# Fitting a nanobody to an RNA 2',3'-cyclic phosphodiesterase

An exposed protein surface that mixes charged and oily side chains poses a chemical problem: a binder must cover the oily ones without stranding charges away from water. Here a nanobody faces such a surface on an RNA 2',3'-cyclic phosphodiesterase from Alcaligenaceae. All structures and binding effects described here come from computation, not measurement.

Target sequence: MPNHHRVFFALWPSAADAARLEGWARAAHAVCGGRMSPLENLHMTLAYLGVTEHERVRALCAAAARWRIDAGAMLLDRYGHFPKPRVVWAGPAEEGGGPAWLHALHGDLWRRLEPLGWPRPDRPFHPHITLLRKVASFDPCFLPPPEPIAWTPRRCVLVASRSSDRGVWYEALWSRALGGD

Starting nanobody: EVQLVESGGGLVQAGDSLRLSCTASGRTSSTSRMAWFRQAPGKEREFVSVIRTGFGGTDYADSVRGRFSISADSAKNTVYLQMNSLKPEDTAVYYCAVNKRMSPDGLYDESDVRHWGQGTQVTVSS

Modelled complex:
Amino acid sequence: MPNHHRVFFALWPSAADAARLEGWARAAHAVCGGRMSPLENLHMTLAYLGVTEHERVRALCAAAARWRIDAGAMLLDRYGHFPKPRVVWAGPAEEGGGPAWLHALHGDLWRRLEPLGWPRPDRPFHPHITLLRKVASFDPCFLPPPEPIAWTPRRCVLVASRSSDRGVWYEALWSRALGGD
Amino acid sequence: EVQLVESGGGLVQAGDSLRLSCTASGRTSSTSRMAWFRQAPGKEREFVSVIRTGFGGTDYADSVRGRFSISADSAKNTVYLQMNSLKPEDTAVYYCAVNKRMSPDGLYDESDVRHWGQGTQVTVSS
């Protein structure tokens, strides 16, 4: 039995939305290089929890089964770059910071995690979907503005990050369907 | 990448017991679900039982609850289906299945199956 899992909560795109984001990634990659994230790995992280003991992950999944999680639509309309981790990402306009429901979801998630022993990070929430890695510098002025994506996330997941000789892969340990159907 | 091999099927009399095994290889996870499905002649494949070895928890179709028991040996990456008080209507090909990576609560129907085993025949004569 593995004793530990590296885990985070995320909003996960449908295959169709991931394919639209792949188009953004290919356009940016043509300009700035780097390494494109695999299509199946695209996501928006809500809360990074880190390396967590197996039994603690079990308890978290049991607690999360009772949670109510509400989500709406958001507009992804820009590229961004984080220089230190060297990633290019898709996100909502920086000055808007994403819709209010997304920030409420993020806040509600941490309010539930703190009593379970995960301290809330002392930094602002910067919602983003990583498209490219290993990009030291990026200037969006060299790209046409991307065609905006109206995205209504269909799932919130607790994800384990796994390593292999072929790179990082992901597995959901817990999932919540969001919205209709 | 994931391979599932079933064994233990055969011909038995009504009232007998039989134990199926399913061994997983390749890129598997202790937090995945594994399930048994069965397909009787002329019928659609149907859910029988599911287990999540890493987190615990089992569930059963109503038609087998109390007669069948699912268990796992995590050290061997093997899941077992103990079938007691077998009836002729249990006659089917039994398939092992593992869930899609992003569907951790599934395997009650085929929509969440990532990979199927080859199947093993169980025949219960009256």

Numbering runs sequentially along each chain, without an antibody scheme. Target residues are always marked as such; all others are the nanobody's. Each design is made from, and compared with, the working design, the best so far.

## The three binding loops

Q: What does G57T+N99L+D105S do? G57 (CDR2) and N99 (CDR3) have no lasting target contact, and D105 (CDR3) grazes target S175.

A: It scores far below the starting design. No reliable bound structure emerges, so no single mutation can be blamed.

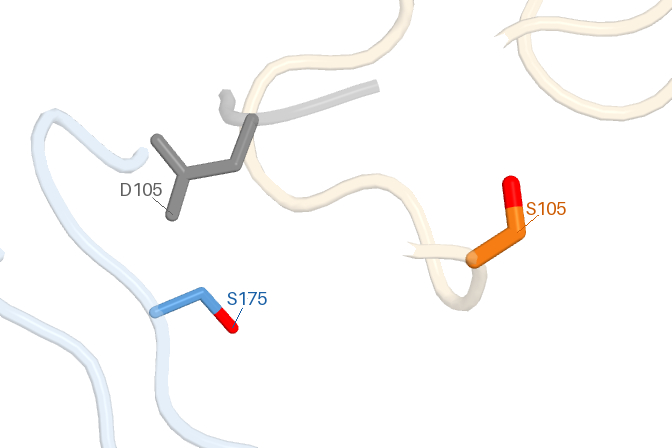
D105S, overlaid on the earlier pose near target S175, with the old side chain gray, the new one orange and target residues blue. Throughout, dashed lines are the polar contacts of just the one model drawn; a bond that most other predictions lack is treated as absent in the text.

Q: How does G54M+P104L+D105K fare? The backbone of G54 (CDR2) hydrogen-bonds to target H54, P104 (CDR3) rests on target residues 172–175, and D105 grazes target S175.

A: Computed binding goes down sharply. The model cannot place this nanobody with confidence, leaving no contacts to explain why.

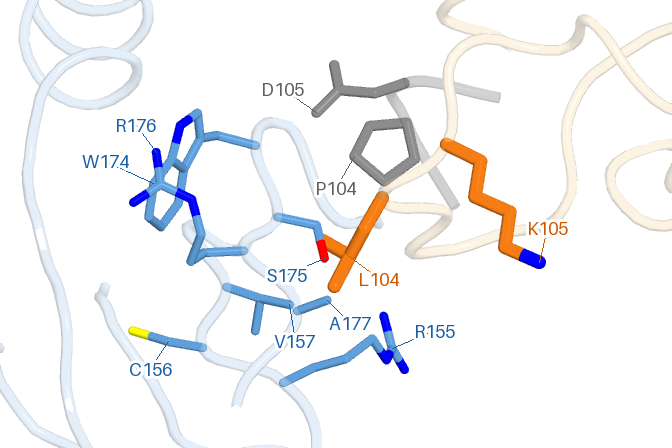
P104L and D105K, overlaid on the earlier pose near target R155, W174 and S175.

Q: What happens with S30D, where the CDR1 serine brushes target M1 and P2?

A: The design is much less likely to bind, by the model, and has no dependable pose. Repulsion from target E171 is one possible cause.

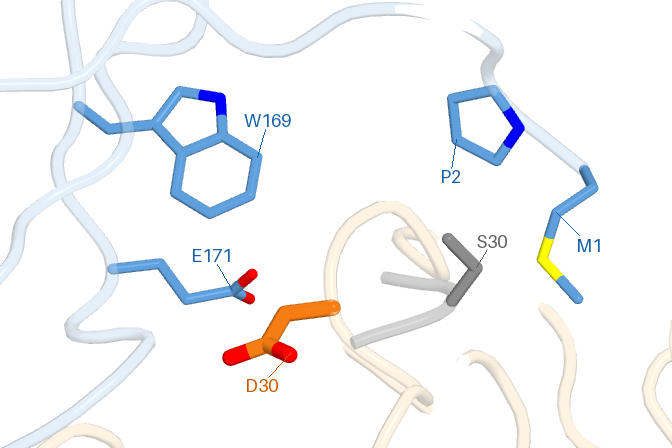
S30D, overlaid on the earlier pose near target M1, P2 and E171.

Q: And S30I, a hydrophobic replacement for the same lightly touching serine?

A: It scores below the working design. I30 lies against target M1 and H54, but neighboring T31 loses its hydrogen bond to target R162. Both replacements suggest that a small, neutral residue suits this spot.

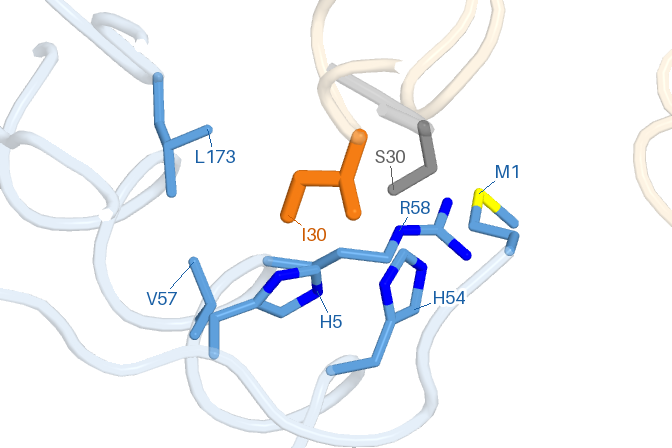
S30I near target M1, H5 and H54, with the old nanobody overlaid on the new pose.

Q: What about G54D+G57T+N99L? Of the three original residues, only G54 has a steady contact, its backbone hydrogen bond to target H54.

A: This is predicted to boost binding greatly and becomes the working design. The nanobody shifts: D54's backbone hydrogen-bonds to target R58, while T57 nestles against target C61, L173 and W174 and hydrogen-bonds to the backbone of target L173. L99 makes no steady contact.

R33 and R52 now form salt bridges with target E171, and R27 leaves target W169 and the like charge of target R166. Better charge pairing and threonine's mix of methyl and hydroxyl groups probably help, though no mutation can be credited alone.

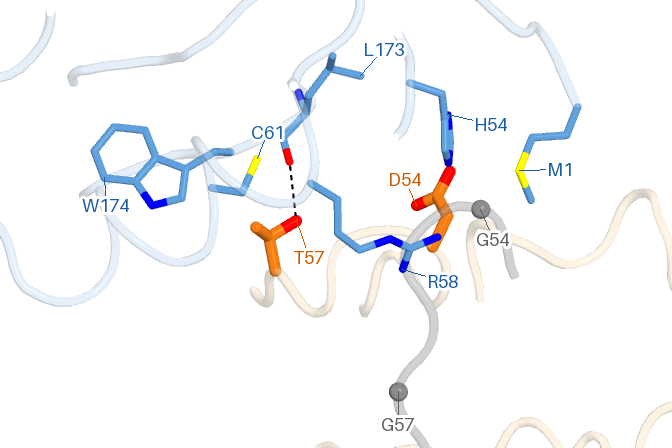
G54D and G57T beside target H54, R58, C61, L173 and W174.

## CDR2 against the helix and strands

Q: What does D59Y do, given that D59 in CDR2 forms a salt bridge with target R155?

A: It is predicted to destabilize the complex severely. Y59 leans on target R155 and S175, but the salt bridge is gone, as are T57's contact with target C61 and P104's backbone hydrogen bond to target R155. Packing apparently cannot replace the charge pair.

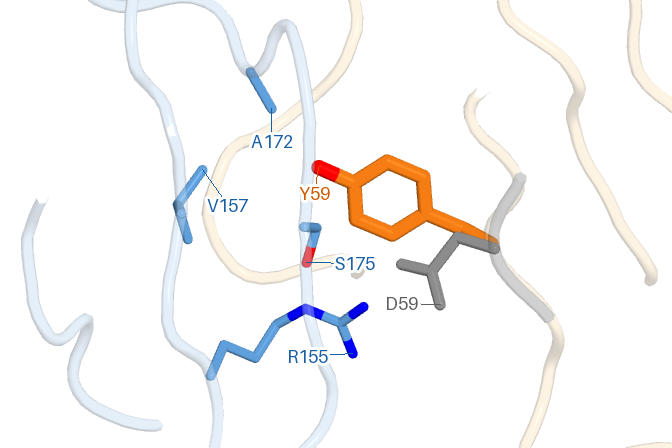
D59Y beside target R155 and S175.

Q: How does F55V compare? F55 in CDR2 lies against target H5, H54, V57, R58, C61 and L173.

A: Computed binding goes down. Valine only skims most of these residues, and probably lacks the reach to fill the space between helix and strand.

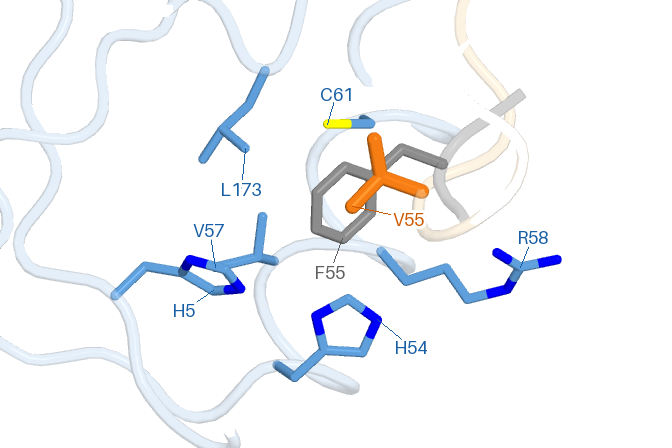
F55V among target H5, H54, V57, R58, C61 and L173.

## Around target R155

Q: What follows from G106Y, at a CDR3 glycine that just reaches target R155?

A: The design is less likely to bind, by the model. Y106 packs against target R155, A172 and S175, but P104's backbone loses its hydrogen bond to target R155. The ring may disturb a loop shape that glycine permits.

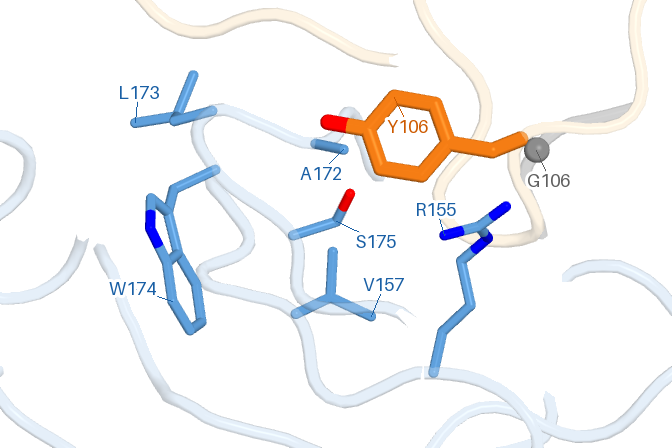
G106Y beside target R155, A172 and S175.

Q: What does D59G+P104L+G106D bring? D59 pairs with target R155, and G106 grazes it. P104 hydrogen-bonds to it through the backbone and rests on target W12, Y170 and E171.

A: It scores far below the working design. L104 additionally reaches target V159 and A172, and D106 forms its own salt bridge with target R155. However, G59 loses contact and T57 leaves target C61. Together with D59Y, this suggests that the acid belongs at 59, although the other mutations may contribute.

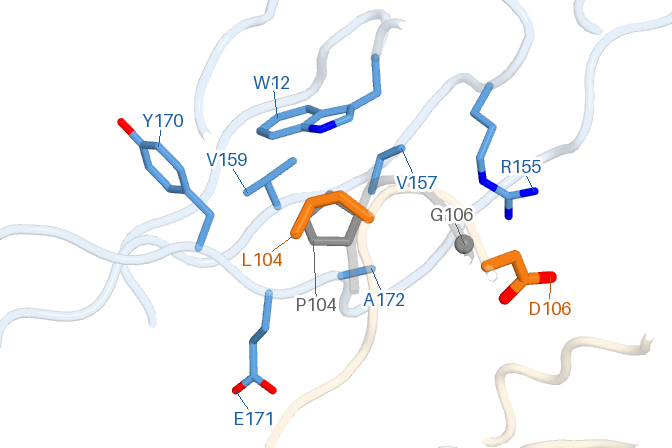
P104L and G106D near target W12, R155, V159 and Y170.

Q: What does D105S do alone? In this pose, D105 lightly touches target W12, P13 and R155.

A: It is predicted to stabilize the complex and is carried forward. S105's backbone hydrogen-bonds to target R155, and R101 gains packing against target E171. A small, neutral side chain may let the loop settle without drawing an unpaired charge out of water. This mutation also appeared in the first design, so its effect seems to depend on context.

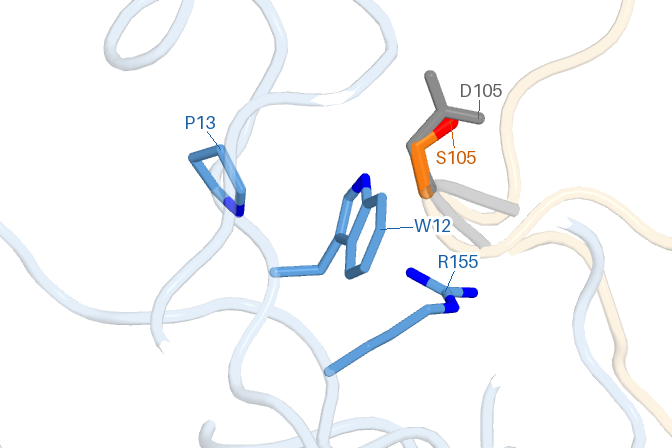
D105S beside target W12, P13 and R155.

## Along the strand around target E171

Q: What is the effect of R52A? R52 in CDR2 forms a salt bridge with target E171, hydrogen-bonds to the backbone of target A172, packs against target L173 and lies near positively charged target R162.

A: Computed binding is about unchanged, and R52 stays. A52 has no steady contact. Relief from repulsion may offset the lost bonds, especially with R33 still pairing with target E171.

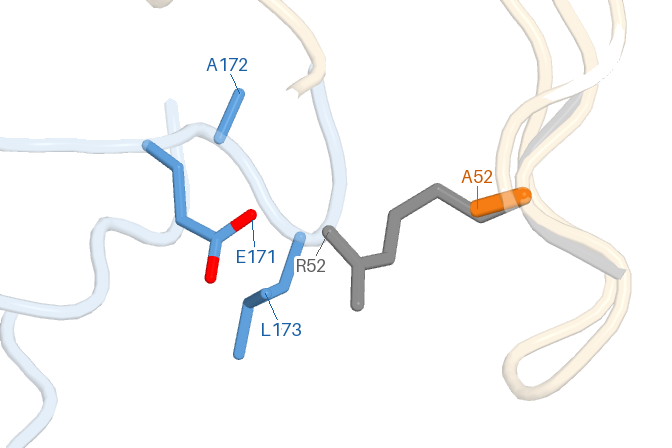
R52A beside target E171, A172 and L173.

Q: And R52W, replacing the same arginine and its contacts along target residues 171–173?

A: It is predicted to diminish binding greatly, and no credible pose is found. Since alanine is tolerated, the rigid ring's bulk is a likelier cause than the lost charge.

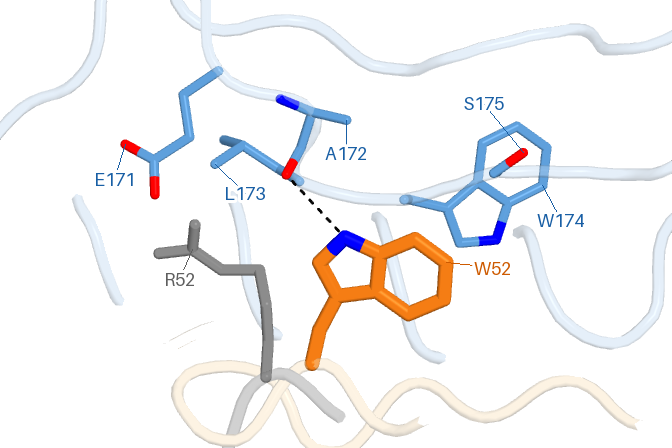
R52W near target E171, A172, L173 and W174.

## CDR3 and its neighbors

Q: How does T58G+S105N+G106D fare? T58 (CDR2) brushes target S175, S105's backbone hydrogen-bonds to target R155, and G106 grazes that arginine.

A: Computed binding goes down steeply. N105 trades the hydrogen bond for packing on target W12, while G58 and D106 make no lasting contact. F55 also leaves target C61 and T57 leaves target L173, suggesting that both loops loosen.

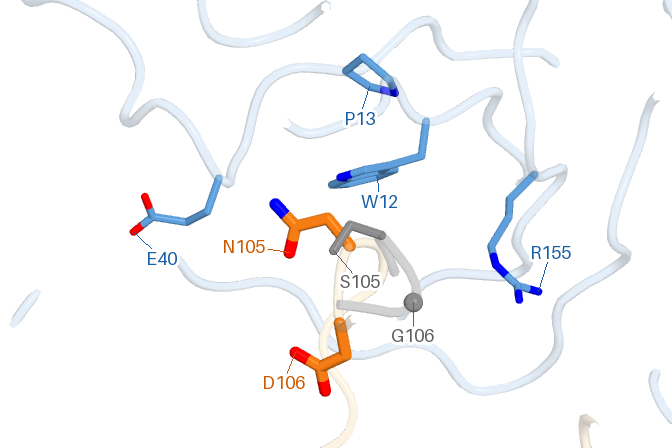
S105N and G106D near target W12, P13 and R155.

Q: What about M102S? M102 in CDR3 packs against target A172, and their backbones share a hydrogen bond.

A: It scores level with the working design, which keeps M102. Serine preserves the backbone pairing and adds hydrogen bonds to target E171 and A172, while R52 and R101 lose some contacts. The backbone seems to matter more here than the side chain.

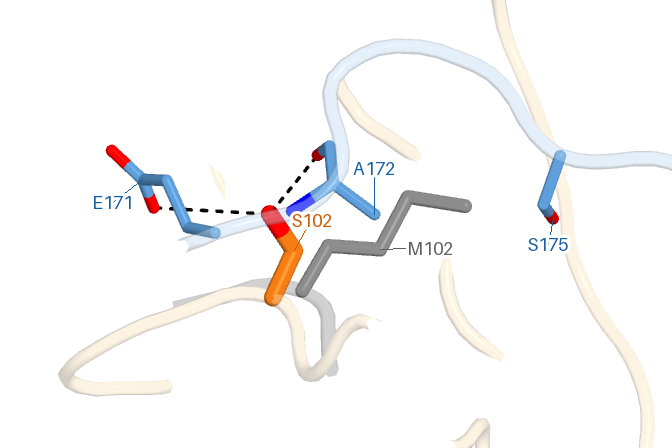
M102S beside target E171, A172 and S175.

Q: What does D54E+M102F+L107V do? D54's backbone hydrogen-bonds to target R58, M102 pairs with target A172, and L107 (CDR3) skims target A15.

A: The design is less likely to bind, by the model. E54 and F102 keep their predecessors' contacts, and V107 has no steady one. Elsewhere, F55 loses target H5 and R52 its hydrogen bond to target A172, but the contacts do not identify which mutation is responsible.

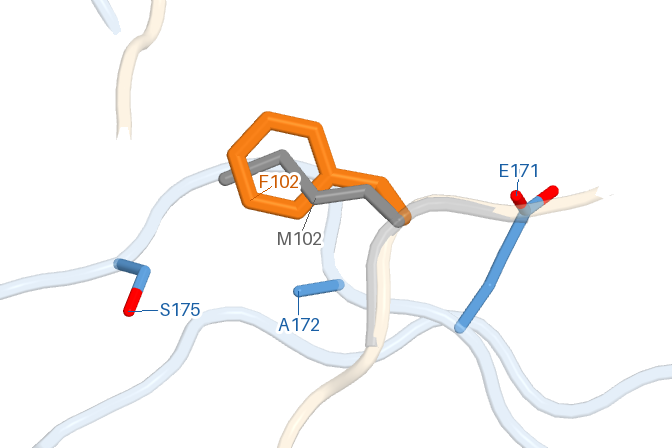
M102F beside target E171, A172 and S175.

Q: How does R33F+S103Y+S105A compare? R33 (CDR1) pairs with target E171 near target R162, S103 (CDR3) brushes target A172, and S105's backbone hydrogen-bonds to target R155.

A: It is predicted to diminish binding. A105 keeps the hydrogen bond and Y103 still makes only glancing contact, but F33 cannot form a salt bridge. That loss may contribute, along with F55 leaving target H5 and T57 leaving target C61.

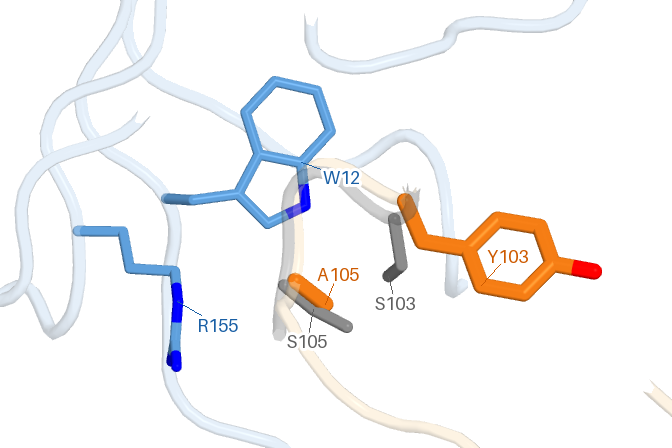
S105A and S103Y near target W12 and R155.

## What this target wants

The best design carries G54D+G57T+N99L+D105S and scores far above the start, with a confidently predicted interface.

Final nanobody: EVQLVESGGGLVQAGDSLRLSCTASGRTSSTSRMAWFRQAPGKEREFVSVIRTDFGTTDYADSVRGRFSISADSAKNTVYLQMNSLKPEDTAVYYCAVLKRMSPSGLYDESDVRHWGQGTQVTVSS

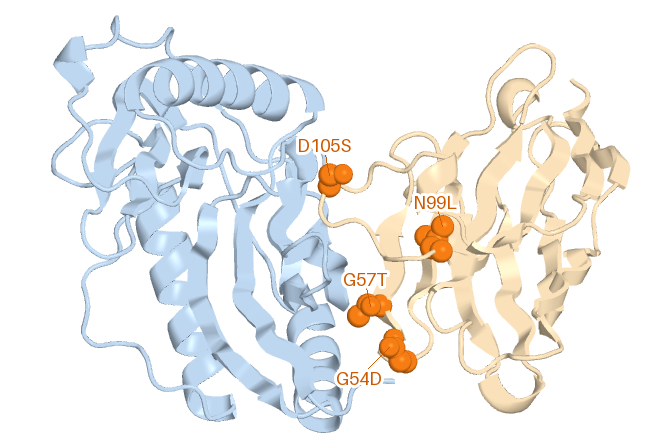
The final complex, with the target pale blue, the nanobody pale orange and side chains that differ from the start as orange spheres.

The predictions favor a large hydrophobic ring at 55, between the target's helix and target L173, with D54 and T57 alongside, though those two arrive together with L99 and are never isolated. They favor an acid at 59 for target R155 and probably a positive partner for target E171, supplied by R33 even without R52.

In CDR3, R101 and P104 cover target W169, Y170 and W12, and the backbone at 102 pairs with target A172, whether the residue is methionine or serine. A small, neutral residue at 105 and glycine at 106 appear to suit the approach to target R155.

The predictions argue against aromatic bulk at 52, 59 or 106, a smaller residue such as valine at 55, and aspartate or isoleucine at 30. Extra packing repeatedly fails to pay when it costs an existing hydrogen bond or salt bridge.